Changes to a nanobody directed at an acyl-CoA thioesterase

The target is an acyl-CoA thioesterase from Lujinxingiaceae.

Target sequence: MNKNSPFQIEITVRGYELDAFNHVNHAVYLQYFEHARWMAFKELGLDALSEAGLAFVVRRAAVDYFEPARLFDELYVRLWIERAGTTSLTFGQDLVRKNDQQVLALAEIVAVCIGANGRPHPLPQQWKQAS

Starting nanobody, numbered sequentially along its chain: EVQLQESGGGLVQAGGSLRLSCAASGSISSDYNAGWYRQAPGKQREVVAVISSRGRTAYVDSVKGRFTISRDNAKNTVYLQMNSLKPEDTAVYYCNVKRAGYYGPNEWGKGTLVTVSS

In silico complex, binder last:
């Protein structure tokens, strides 16, 4: 998956996600991004990593916020691989409102593959080729 | 206080190129998000491209691969390089900045007309 053919999910904003300004709280955007990564993991059949004693952990998350989401907005949460290192993946993600195509946020998420001992482990081959 | 002035619009043949500039005047740091929006006659203003203070960019699908947003922080200027222009790109183009994150108000320019003839 790359920026021209990203993995995508849809989310409808729920009332409990709102802040005091009736906008989606900025921290909830990170939850939307994480959910998209879980759904991609499930659909690409990568849940076998846990049985091999491997996991991804987030080392860094950077988010640029452009516009607020509001109650009942329908959002695309998109996900692609920006870079693959030896033990790390850098994900690109965006949040786009379906109705008007407004870009709400852009994110860069650095994840590290770790082994059962908690130390960095080389990426499985399938992730090295997904960029 | 910030004032935004767009320039670089005009009449161009389909397949041609234009470069839009948006200069921010006044005392402004480079710590802002910016974007280009457009409004065709009888339509709502729509996003074209956005750029964060750290240089991350996004584009509406209809312009991907043809348009490039960029910024020069030393000049407080945001650019839109428009290549392979189509008649459908005809609109008034507005630049936009946001200094207080996504909760703050948008600051808008006055717009510059781009007309693409077939």
């Amino acid at each position: 998956m790359n920026k021209n053919s990203p993995f995508q999910i849809e989310i409808t904003v729920r009332g409990y996600e709102l802040d005091a300004f009736n906008h989606v709280n900025h921290a909830v955007y990170l939850q939307y991004f994480e959910h998209a990564r879980w759904m991609a993991f499930k659909e690409l059949g990568l849940d076998a990593l846990s049985e091999a004693g491997l996991a991804f952990v987030v080392r860094r998350a950077a988010v640029d916020y452009f516009e607020p989401a509001r109650l009942f907005d329908e959002l695309y949460v998109r996900l692609w691989i920006e870079r693959a290192g030896t033990t790390s993946l850098t994900f690109g993600q965006d949040l786009v409102r379906k109705n008007d195509q407004q870009v709400l946020a852009l994110a860069e998420i650095v994840a590290v593959c770790i082994g059962a001992n908690g130390r960095p482990h080389p990426l499985p081959q399938q992730w090295k080729q997904a960029s | 206080e910030v004032q935004l002035q767009e320039s670089g619009g005009g009449l161009v043949q389909a397949g041609g190129s234009l470069r839009l500039s948006c200069a921010a005047s006044g005392s402004i740091s480079s710590d802002y998000n910016a974007g280009w929006y457009r409004q065709a006659p009888g339509k709502q203003r729509e996003v074209v491209a956005v750029i964060s203070s750290r240089g991350r960019t996004a584009y509406v699908d209809s312009v991907k691969g043809r348009f490039t947003i960029s910024r020069d922080n030393a000049k407080n200027t945001v650019y839109l390089q428009m290549n392979s222009l189509k008649p459908e790109d005809t609109a008034v183009y507005y630049c936009n900045v946001k200094r207080a994150g996504y909760y703050g108000p948008n600051e808008w320019g006055k717009g510059t007309l781009v007309t693409v003839s077939s």

All structures and outcomes here are computed predictions, not laboratory measurements.

1. S52H and Y102W are made together. The binder's Ser52 hydrogen-bonds to target Asp64 and lies against Phe66, while its Tyr102 bonds to the target backbone at Val24 and His26 and rests along Tyr65 to Pro68. The pair is predicted to impair binding severely, leaving no reliable pose. Either larger side chain may crowd its site, but their effects cannot be separated.

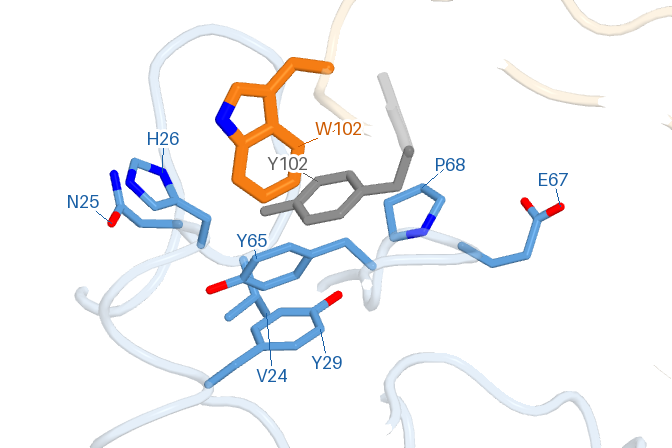
Y102W laid onto the parent's pose, with the old side chain gray, the new one orange and target residues, including His26 and Tyr65, blue. Each close-up shows one of several predicted models, with close polar atoms joined by dashes; some don't hold up in repeat predictions, and the text doesn't count them.

2. N33I and Y102N replace the same tyrosine along with Asn33 of CDR1, which hydrogen-bonds to the backbone of target Tyr65 and touches Phe66. Predicted binding is greatly impaired, and the binder cannot be placed with confidence. Isoleucine has no hydrogen-bonding side chain and asparagine lacks the ring's broad surface, so either could be responsible.

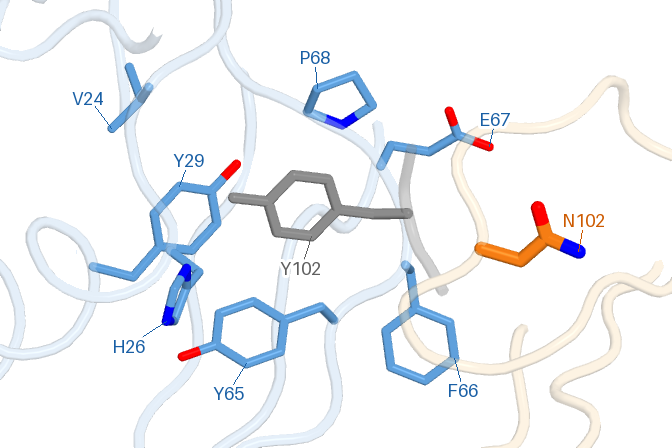
Y102N laid onto the parent's pose, near target His26, Tyr65 and Pro68.

3. Y102D alone exchanges the ring lying against target His26 and Pro68 for a carboxylate. This is predicted to impair binding sharply. The aspartate finds no lasting partner, the pose shifts, and binder Lys98 loses its bond to the target backbone. The site probably needs a larger, less polar side chain, and nearby target Glu67 may repel an acid.

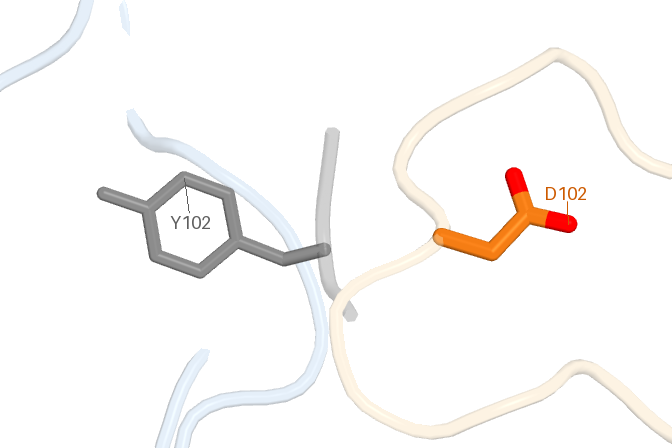
Y102D, with the parent binder laid onto the new pose.

4. A58F enlarges a CDR2 residue whose methyl group touches target Val103 and Leu106. The change is predicted to improve binding and enters the parent sequence. The ring keeps both contacts and reaches target Asp94 and Val96. Covering more of this mostly nonpolar strand surface seems to outweigh losses elsewhere, including a salt bridge from binder Arg56 to target Glu108.

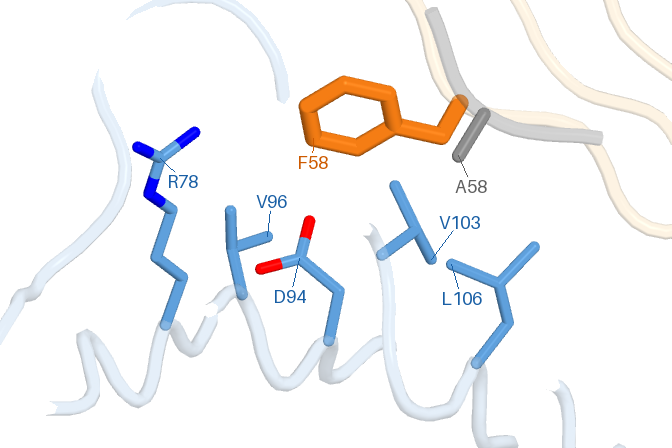
A58F among target Asp94, Val96, Val103 and Leu106.

5. K98W replaces a CDR3 lysine that lies against target Glu67 and forms a salt bridge with it. A large impairment of binding is predicted, with no dependable pose. The lost charge pair, the bulk of the indole, or both may account for it.

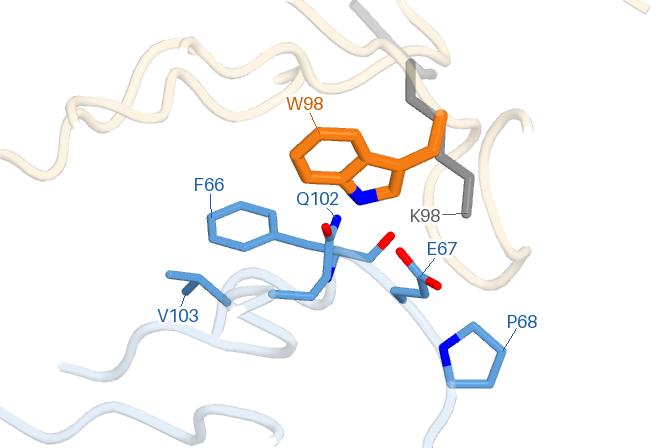
K98W beside target Phe66, Glu67 and Pro68.

6. T57I and F58Y alter neighbors in CDR2. Thr57 bonds through its backbone to target Lys3, and the binder's Phe58 covers the target patch around Val96. Predicted binding is essentially unchanged, so the parent sequence stays. The isoleucine only grazes target Lys3 and Leu106, while tyrosine keeps the contacts of phenylalanine, suggesting that the patch accepts either ring.

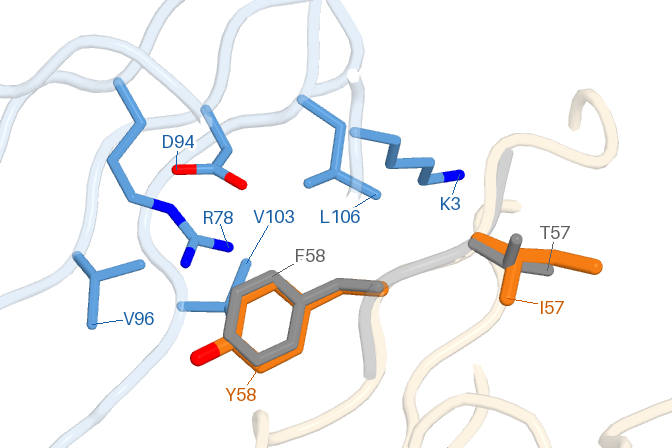
T57I and F58Y with target Lys3, Val96, Val103 and Leu106.

7. I51F accompanies Y102D in this trial. Binder Ile51 merely brushes target Phe66, and binder Tyr102 now rests on target Tyr65, Glu67 and Pro68. Together they are predicted to impair binding heavily, and no trustworthy pose emerges. Given trial 3, the aspartate could suffice to explain this, leaving the effect of I51F unknown.

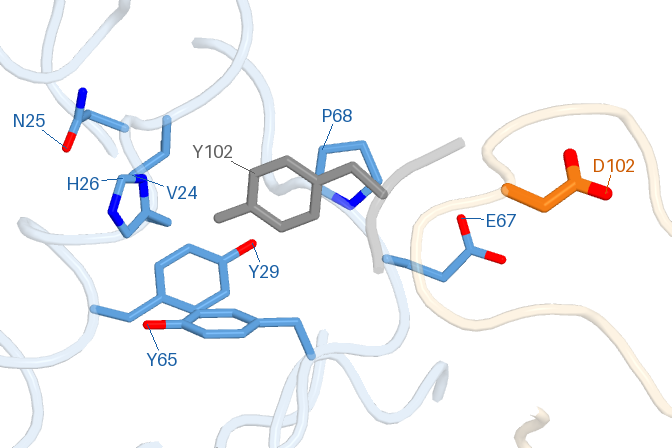
Y102D laid onto the parent's pose, near target Tyr65, Glu67 and Pro68.

8. V50T and G101K change a valine that touches target Phe66 and Val103, and a glycine whose backbone hydrogen-bonds to that of target Tyr65. Modelled binding is strongly impaired, and the binder's placement becomes uncertain. Threonine brings a hydroxyl to a nonpolar contact, and lysine may disfavor a loop shape that glycine allows, but neither is tested alone.

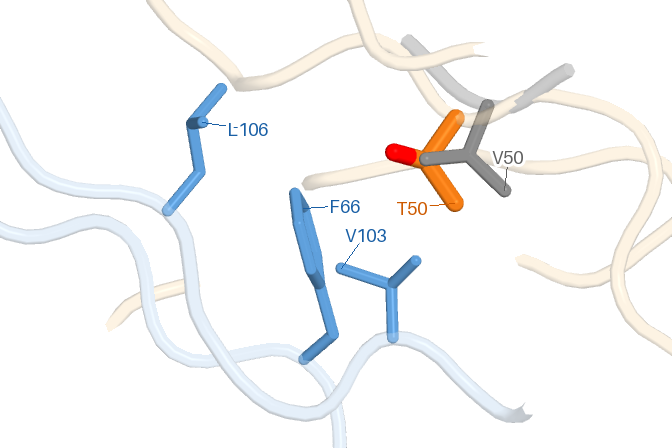
V50T beside target Phe66, Val103 and Leu106.

9. I51L and F58L put leucine at a marginal contact with target Phe66 and in place of the ring covering target Val96 and its neighbors. The combination is predicted to impair binding greatly. Binder Leu51 remains marginal, while its Leu58 meets target Lys3, Trp80 and Leu106 in a shifted pose that loses the backbone bonds of binder Thr57 and Gly101. Removal of the ring is a plausible cause, though not an isolated one.

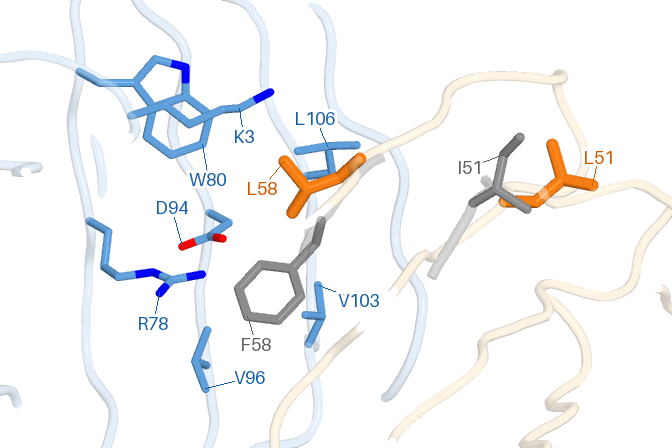
F58L and I51L with target Lys3, Trp80, Val96 and Leu106.

10. S52D places an acid where the binder's serine hydrogen-bonds to target Asp64. Binding is predicted to be severely impaired, with no credible pose. Most likely a partner for the target's carboxylate has become a like charge that repels it.

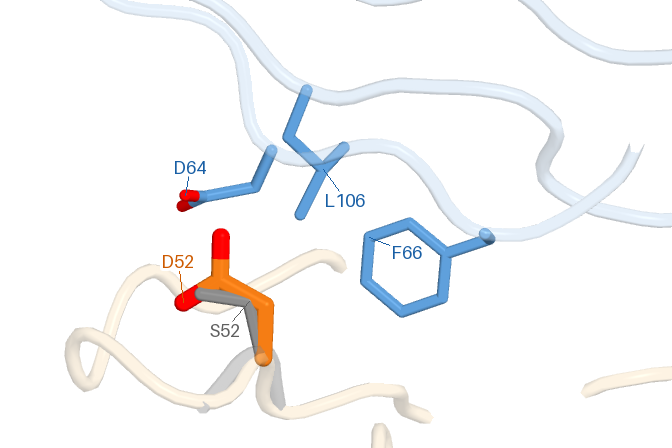
S52D laid onto the parent's pose, near target Asp64, Phe66 and Leu106.

11. R54H replaces a CDR2 arginine that leans on target Asp64. The prediction leaves binding about level, and the parent sequence keeps arginine. Histidine hydrogen-bonds to the same aspartate, apparently trading one contact for another of similar worth.

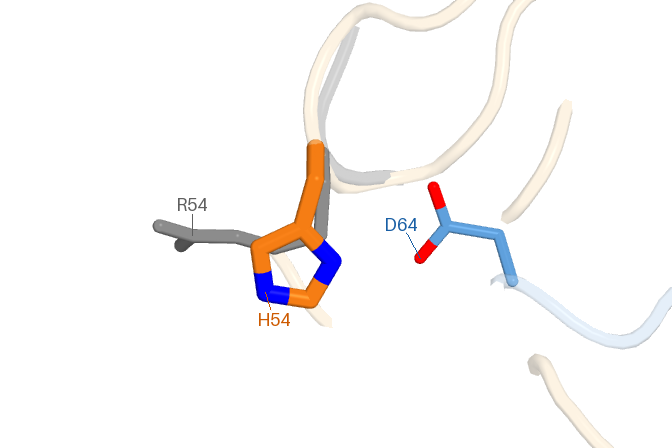
R54H beside target Asp64.

12. S52E substitutes a longer acid for the serine that sits against target Asp64 and Phe66. It is predicted to impair binding drastically, and no pose is well supported. Extra reach seems not to relieve the charge conflict. All the replacements tried here are consistent with a tight site suited to a small, neutral hydrogen-bond donor.

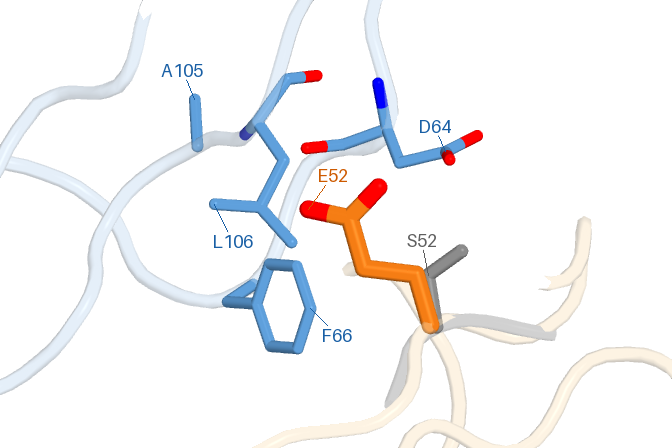
S52E laid onto the parent's pose, near target Asp64, Phe66 and Leu106.

13. Y103R changes a CDR3 tyrosine that has no persistent target contact in the parent sequence. The predicted result is a large impairment of binding. Arginine does form a salt bridge with target Asp19, bond to His23 and touch Phe21. However, binder Gly101 and Lys64 lose their bonds to the target backbone, and binder Tyr102 leaves target Glu67, so the new contacts may come at the expense of more valuable ones.

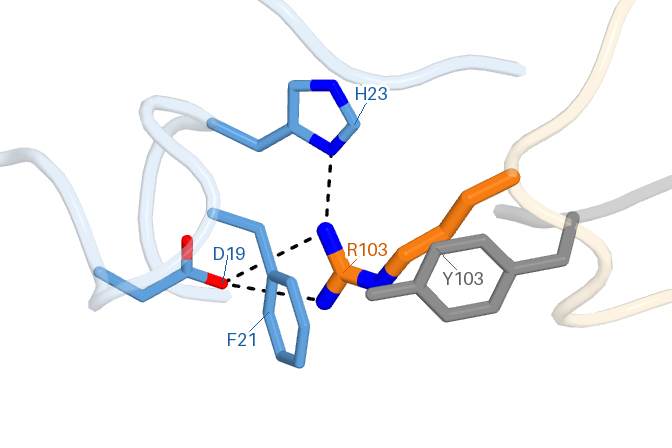
Y103R with target Asp19, Phe21 and His23.

14. V50A and Y103F trim the valine lying against target Phe66 and Val103 and remove the hydroxyl from the binder's unengaged Tyr103. These changes are predicted to impair binding sharply. Alanine retains only the Phe66 contact, phenylalanine settles against target His23, Glu67 and Pro68, and the backbone bonds of binder Thr57 and Gly101 disappear. Poorer nonpolar packing or a displaced CDR3 could each contribute.

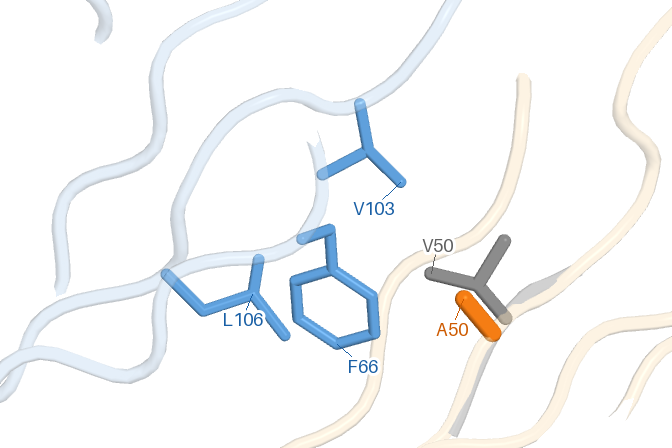
V50A beside target Phe66, Val103 and Leu106.

15. A100M lengthens a CDR3 residue that just skims target Tyr65. It is predicted to impair binding, though less than the preceding pair. Methionine gains no stable contact, binder Phe58 leaves target Asp94, and binder Gly101 again loses its backbone bond. The longer chain may disturb the loop, but other contacts appear elsewhere, so the explanation is incomplete.

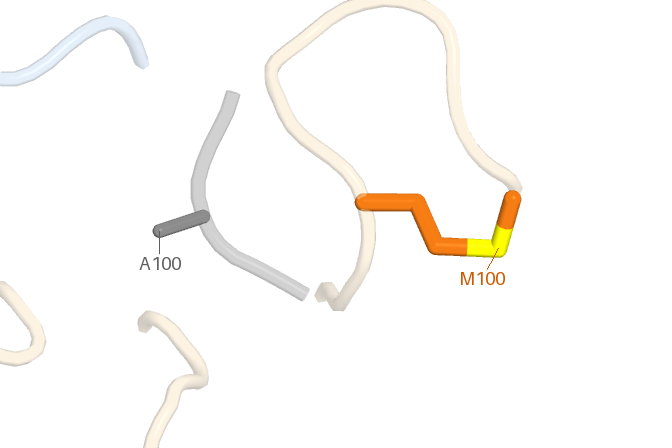
A100M, with the parent binder laid onto the new pose.

16. N33H and T57D replace the asparagine that bonds to the backbone of target Tyr65 and the threonine whose own backbone bonds to target Lys3. Predicted binding improves, and both changes join the parent sequence. Both bonds survive, while histidine adds packing against target Asp64 and aspartate forms a salt bridge with Lys3. Either addition may help offset the lost salt bridge between binder Lys98 and target Glu67.

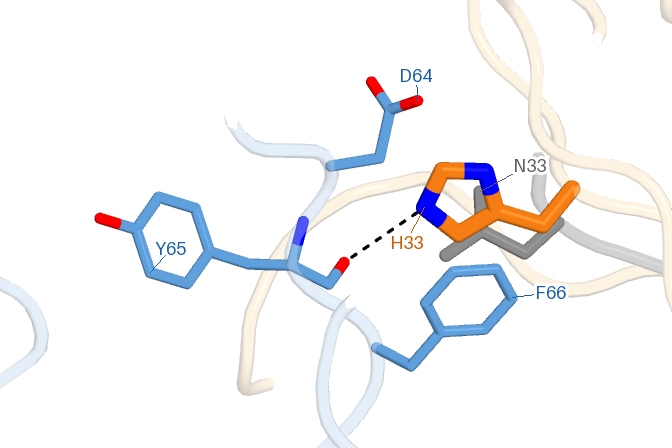
N33H with target Asp64, Tyr65 and Phe66.

17. Y102M and N106R both fall in CDR3. Tyr102 now lies among target His26, Tyr29, Tyr65, Glu67 and Pro68, hydrogen-bonding to Tyr29 and the backbone of Val24 and His26, whereas binder Asn106 scarcely reaches target Glu67. The pair is predicted to improve binding and is kept. Methionine preserves the packing without the hydrogen bonds, which suggests they are dispensable here, and arginine forms a salt bridge with Glu67. Neither change can be credited alone.

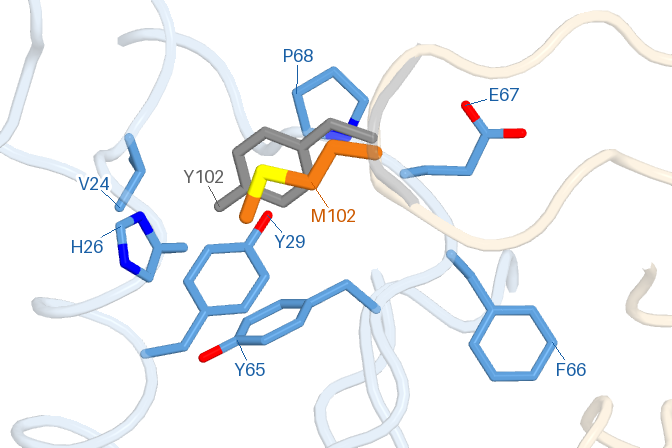
Y102M among target His26, Tyr29, Tyr65, Glu67 and Pro68.

The best design carries N33H, T57D, A58F, Y102M and N106R. Its interface is modelled with confidence, and it is predicted to bind far better than the starting nanobody.

Final sequence: EVQLQESGGGLVQAGGSLRLSCAASGSISSDYHAGWYRQAPGKQREVVAVISSRGRDFYVDSVKGRFTISRDNAKNTVYLQMNSLKPEDTAVYYCNVKRAGMYGPREWGKGTLVTVSS

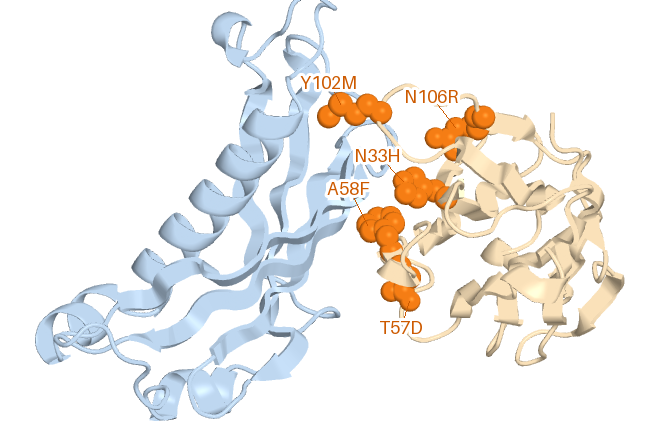
The final complex, with the target pale blue, the binder pale orange and side chains that differ from the start as orange spheres.

The predictions favor a binder that grips the target from Asp64 to Pro68 and covers the nonpolar patch of Val96, Val103 and Leu106. On the binder, this means an aromatic ring at 58, valine at 50, a small hydrogen-bond donor at 52, and a sizeable, largely nonpolar side chain such as methionine or tyrosine at 102. Binder His33 and Gly101 hold the backbone of target Tyr65. The favored designs also pair charges, with an acid at 57 facing target Lys3 and basic residues at 98 and 106 near target Glu67.

The predictions disfavor acids at binder positions 52 and 102 and tryptophan at 98. They also caution against CDR3 changes that gain new contacts while giving up the backbone bond of Gly101.